Scientist: The target is dephospho-CoA kinase from Rhodopseudomonas palustris: MRILGLTGSIGMGKSTTARLFAEAGVPVYDADATVHQIYEGEAAPAVETAFPGTTVNGKVDRALLSARVLHDAAAMQRLEAIVHPMLRAHHQQFLADAEKSGAPVAVVDVPLLYETGGDARVDAVVVVTTSHQVQRARILARQGMTDEKLDALLARQLPDAEKRQRADFVVDTSNGLEPVRAQIREILAATAKMPQRRA

The starting nanobody is: QVQLQESGGGLVQAGGSLRLSCAASGFTSGFIISGWYRQAPGKEREFVAWIAISGITRYADSVKGRFTISRDNAKNTVYLQMNSLKPEDTAVYYCARLLYFITHPYWYWGQGTQVTVSS

This is the structural model for those sequences.
Amino acid sequence: MRILGLTGSIGMGKSTTARLFAEAGVPVYDADATVHQIYEGEAAPAVETAFPGTTVNGKVDRALLSARVLHDAAAMQRLEAIVHPMLRAHHQQFLADAEKSGAPVAVVDVPLLYETGGDARVDAVVVVTTSHQVQRARILARQGMTDEKLDALLARQLPDAEKRQRADFVVDTSNGLEPVRAQIREILAATAKMPQRRA
Amino acid sequence: QVQLQESGGGLVQAGGSLRLSCAASGFTSGFIISGWYRQAPGKEREFVAWIAISGITRYADSVKGRFTISRDNAKNTVYLQMNSLKPEDTAVYYCARLLYFITHPYWYWGQGTQVTVSS
């Protein structure tokens, strides 16, 4: 099974592209969505015990939890000791389910893929892009967003042009969903010819 | 508690050099991105440079070729070597470092160090 890393700057259509991969029958893993899931259930009792007052209606409140731990290294380590085993189990289950389904390809949606060096842990990288004008229009339509805030956000990550130069595949979201579906089909066909990651 | 501490600022003549340091104390996890931002009087805080844990670096156009960002992971410290300084580089320089904790980004900021470049 080959692993594709999915990345893209804010406003490029990464979440839409991830959904279209899933609609094509490709297993898609999202680590942040997994944390959200475990905070709504399996982690909540242990988190409340370790950090009283950080759950609401049996679910972890991320803001209350963050306020308790982010300035205390020992607290951060204690929370990681609770949550990381659960995240590892979910990741292992995702891979096992993908293998059982006979899936030839799986997609991982991990934040800051290049900045973390996560590109070295995947078989290929898919960069989602659109025109500068479309990107800015999508983001500036959000409440409270300004040109200055957007420039500050973009400055904090690898520029889109540099992401594209490093990519194995580029998905352009400028022209609607059907061109994206066509590009996904091409990517899946090309991925079957690529070397697997070493075990 | 956790803290970022900048040092190495000061007064220097145009064409001179300074080296800024940002040491992290109280942190047990590695930073994904470590960087420098600056704020001149009456202006908004602006990006200067960052270095990612992967080794990728980025610079603002106004400092490319003059400034070099680097890090020492053993000391949990990031550096900004500033050469060919101009009066326009006068600002308070802030260290900002990104910790990725339980899949979520958290930015920590230092208190700032003054850099003054005289003509």

Where does it sit?

Colleague: Numbering each chain sequentially, its CDR3 reaches target D32, V35 and a largely hydrophobic patch around L70, M76 and L79. Its CDR2 lies against target Y114 to T116 and A155 to P159. Every structure and effect here comes from comparing predictions, with nothing measured.

Scientist: Round one makes I53H and S54Y in CDR2. What happens?

Colleague: Binder I53 touches target T116, while S54 hydrogen-bonds to the backbone of target Y114 and E115. The pair ranks lower, so the start remains the working design. Both new rings reach target G117, and the bonds at 54 vanish. Tyrosine may be too bulky to sit where serine does.

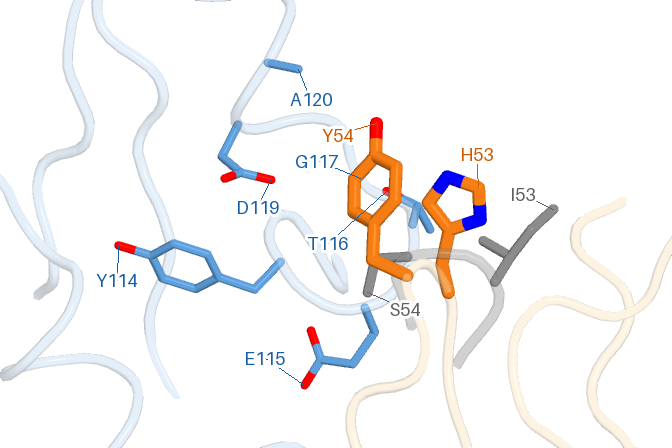
S54Y and I53H, with old side chains gray, new ones orange, and target residues including Y114 to G117 blue. Each close-up shows one of several predicted models, with close polar atoms joined by dashes; some don't hold up in repeat predictions, and the text doesn't count them.

Scientist: What about H104L with W107D, in CDR3?

Colleague: Binder H104 grazes target D32 and R62, and W107 lies against target R156. The ranking hardly moves, and neither is kept. Leucine meets R62 and aspartate forms a salt bridge with R156, perhaps trading one useful contact for another.

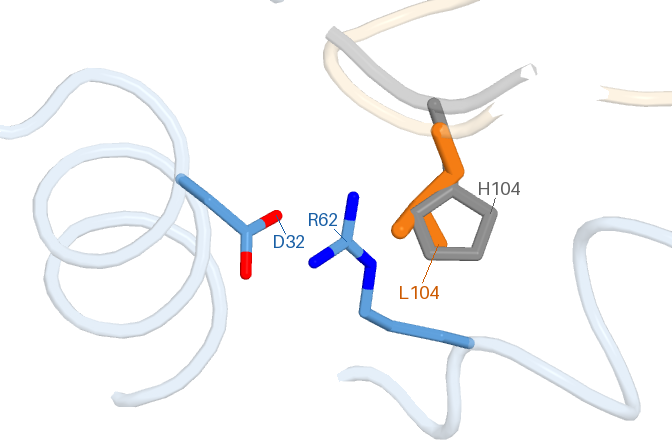
H104L beside target D32 and R62.

Scientist: And S54Y with W107E?

Colleague: These replace the backbone-bonding serine and the tryptophan on target R156. The modelled interaction gets weaker. Glutamate pairs with R156, but tyrosine rests on target T116 and G117 without serine's bonds, which is the likelier cost.

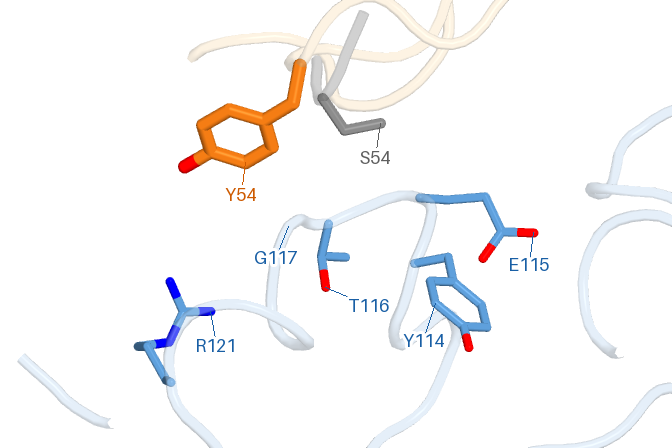
S54Y with target Y114 to G117 and R121.

Scientist: Round four combines I53H and T103V.

Colleague: Binder I53 contacts target T116, while T103 touches target A31 and V35 and hydrogen-bonds to D32. The calculation has no real preference, so the working design stays. Histidine makes only glancing contact, and valine keeps A31 and V35 but cannot bond to D32. That suggests threonine's hydroxyl is dispensable.

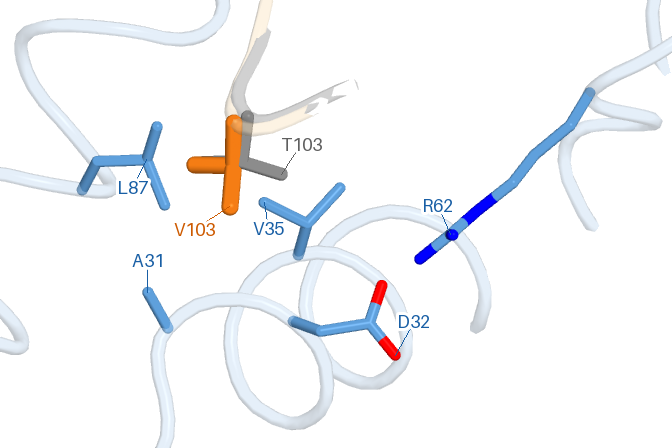
T103V near target A31, D32 and V35.

Scientist: What does L98Q do alone?

Colleague: L98, in CDR3, only brushes target L112. The mutation is predicted to diminish binding. Glutamine brushes L112 too, so its direct contacts don't explain the result.

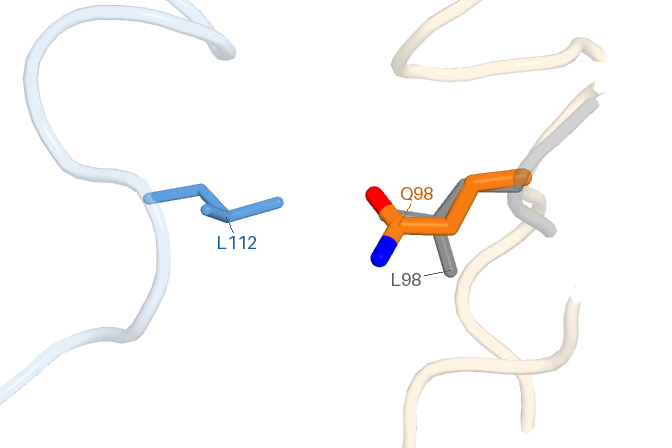
L98Q next to target L112.

Scientist: And G26Y, in CDR1?

Colleague: The glycine scarcely reaches target A73. This variant ranks about level and is set aside. Tyrosine settles against A73, but binder V2 and T28 lose their contacts with target H71 and Q77, possibly cancelling any gain.

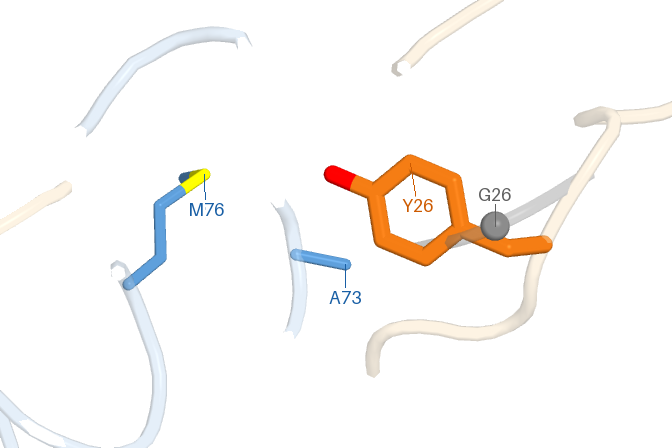
G26Y with target A73 and M76.

Scientist: Round seven makes L98Q, I102L and H104L.

Colleague: Binder L98 and H104 touch the target lightly, whereas I102 sits against target V35, E80 and V83. The combination is disfavored by the calculation. L102 exchanges V35 for target L79, L104 meets target R62, and binder T103 loses target D32. Given its effect alone, L98Q could account for the drop.

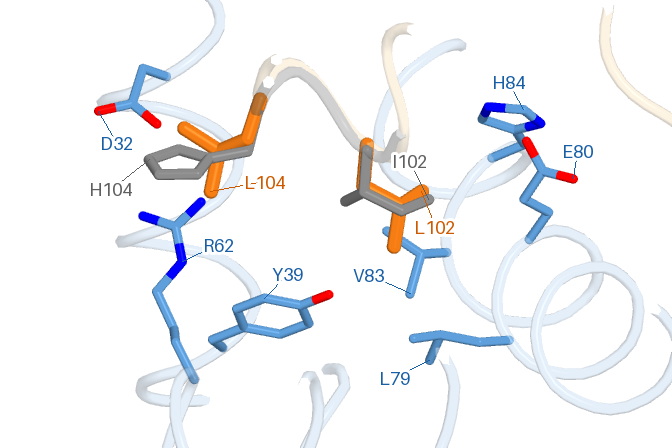
I102L and H104L among target residues including R62, L79, E80 and V83.

Scientist: Suppose I102L comes with T103S.

Colleague: Both original residues touch target V35, and the threonine bonds to target D32. Predicted binding is essentially unchanged, so we stay with the start. Leucine lies against target L79, E80 and V83, and serine keeps only target A31. This stretch of the loop seems to tolerate conservative changes.

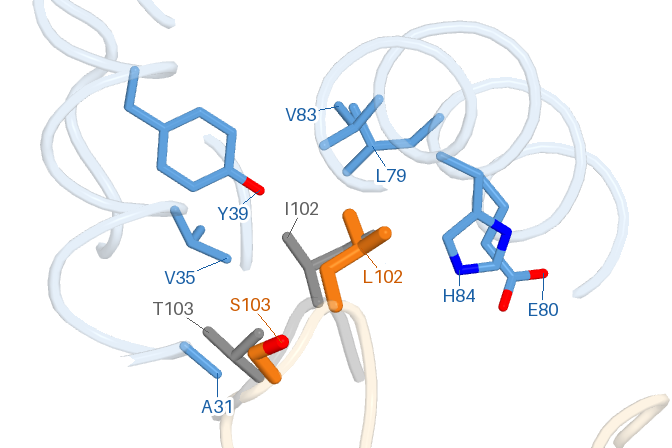
I102L and T103S near target A31, V35, L79, E80 and V83.

Scientist: Round nine brings together L98Q, Y100R and I102L.

Colleague: Binder Y100 rests on target P111, with L98 near target L112 and I102 against V35, E80 and V83. This variant ranks higher and becomes the working design, carrying all three mutations. R100 keeps P111 and adds a salt bridge to target D32. L102 moves to target Y39 and R62, binder F101 gains target L65 and S66, and Q98 remains peripheral. Arginine plausibly anchors a rearranged loop through the acidic D32, though no variant tests it alone.

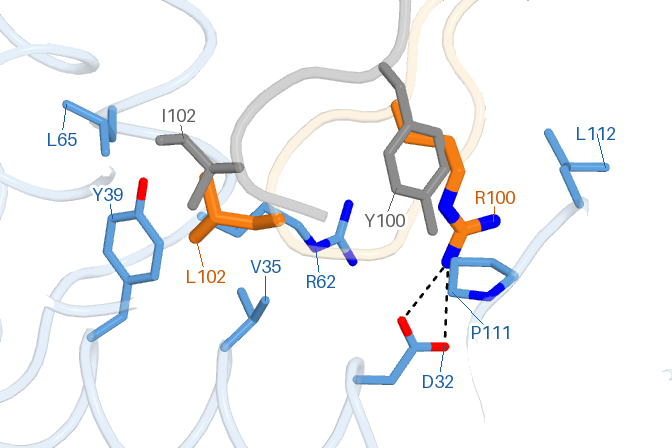
I102L and Y100R, with the old binder laid onto the new pose, near target D32, Y39, R62 and P111.

Scientist: On that design, what does W107D do by itself?

Colleague: The tryptophan still leans on target R156. The modelled interaction gets slightly stronger, and the mutation is kept. Aspartate forms a salt bridge with R156. Charge pairing probably offers only a little more than the ring did, which fits the level result alongside H104L.

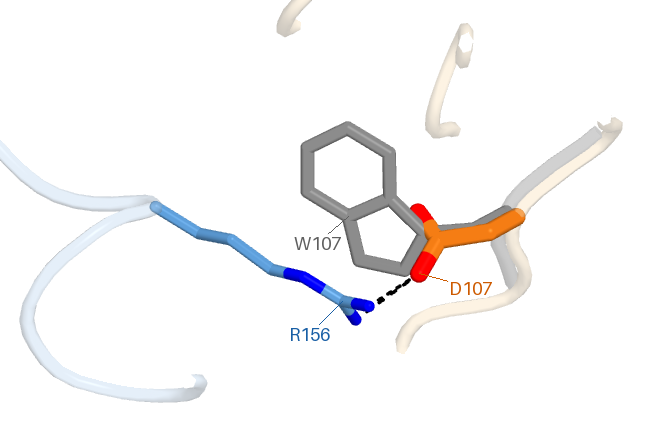
W107D facing target R156.

Scientist: Next is Y106S.

Colleague: This CDR3 tyrosine touches target L70. The variant is far less likely to bind, by the model. Serine still reaches L70, but binder R100 loses both target D32 and P111. The ring may brace the loop in the shape that places the arginine.

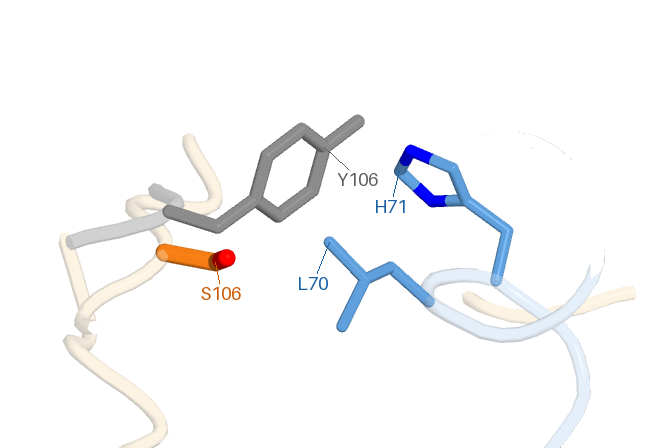
Y106S beside target L70 and H71.

Scientist: How about S54H, Q98L and T103S?

Colleague: Binder S54 holds the backbone of target Y114 and E115, Q98 skims target L112 and R156, and T103 now hydrogen-bonds to target H36. The set ranks far lower. H54 shifts to target T116 and G117, bonding to the T116 backbone, while S103 bonds to target D32 and L98 stays marginal. Losing the original bonds at 54 is a likely cause, though the other mutations may contribute.

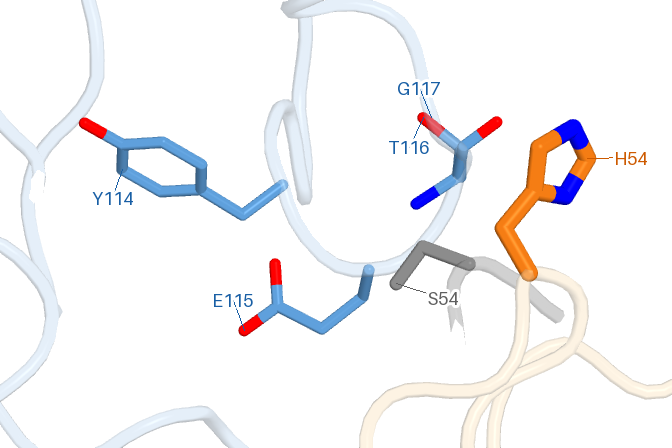
S54H along target Y114 to G117.

Scientist: Round thirteen makes I53K, S54R and H104Q.

Colleague: Binder I53 and S54 lie along target Y114 to T116, and H104 now hydrogen-bonds to target R62. Together these are predicted to diminish binding greatly. K53 hardly reaches target E115, R54 forms a salt bridge with target D119, and Q104 bonds to target D32. Those gains apparently cannot replace serine's backbone bonds and the salt bridge from binder R100, which also disappears.

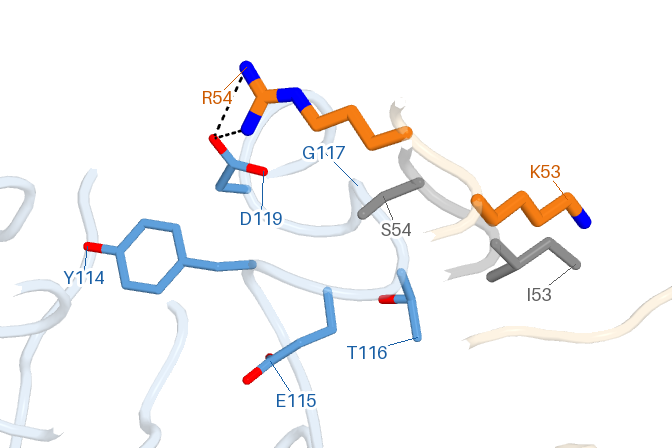
S54R and I53K with target Y114 to G117 and D119.

Scientist: And G30N with T103G?

Colleague: G30, in CDR1, has no lasting target contact, while T103 touches target D32, V35 and H36. The pair is slightly favored by the calculation, and both join the working design. N30 also finds no steady partner, and G103 only grazes D32 and V35. Elsewhere, binder V2 gains a backbone bond to target H71, and F27 reaches target M76. Glycine might let the loop settle, but neither mutation is isolated.

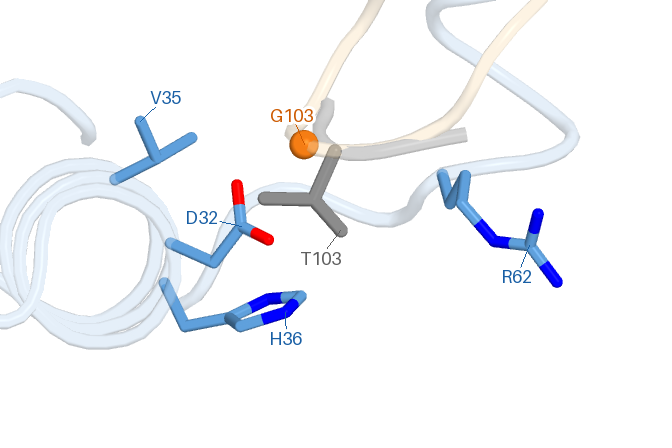
T103G near target D32, V35, H36 and R62.

Scientist: What about I32H, S54Q and F101Y?

Colleague: Binder I32, in CDR1, touches target L112, E115 and T116. S54 makes its backbone bonds, and F101 nestles among target L65, S66, V69, L70, M76 and L79. The modelled interaction gets much weaker, and none is kept. The binder's placement is too uncertain to describe new contacts. Added polarity at hydrophobic contacts, or added bulk at 54, could be responsible.

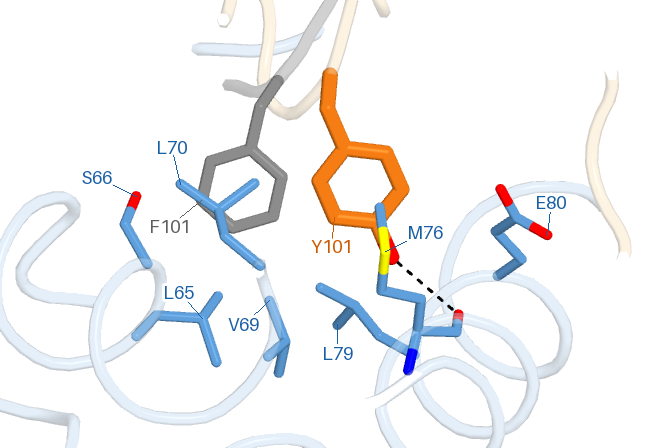
F101Y amid target residues including L65, V69, L70, M76 and L79.

Scientist: Which design ranks highest overall?

Colleague: The one carrying G30N, L98Q, Y100R, I102L, T103G and W107D. It ranks far above the start, with a confidently predicted interface: QVQLQESGGGLVQAGGSLRLSCAASGFTSNFIISGWYRQAPGKEREFVAWIAISGITRYADSVKGRFTISRDNAKNTVYLQMNSLKPEDTAVYYCARQLRFLGHPYDYWGQGTQVTVSS

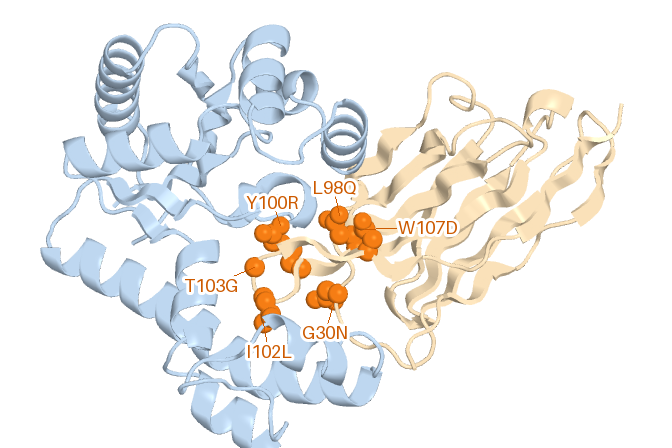
The final complex, with the target pale blue, the binder pale orange, and side chains that differ from the start as orange spheres.

Scientist: So what does this target want from a binder?

Colleague: In CDR3, the predictions favor phenylalanine at 101 in the hydrophobic patch, tyrosines at 106 and 108 against target L70, and leucine at 102 by target Y39 and R62. They also favor complementary charges: arginine at 100 for target D32 and, modestly, aspartate at 107 for target R156. Binder position 103 can do without a side chain.

Across the site, they favor a small serine at 54 bonding to the backbone of target Y114 and E115, with the binder's hydrophobic I32, W50 and I56 making contacts nearby. They argue against shrinking 106 to serine or enlarging 54. Every variant with a bigger residue at 54 ranks lower, even with a new salt bridge, although each carries other mutations too.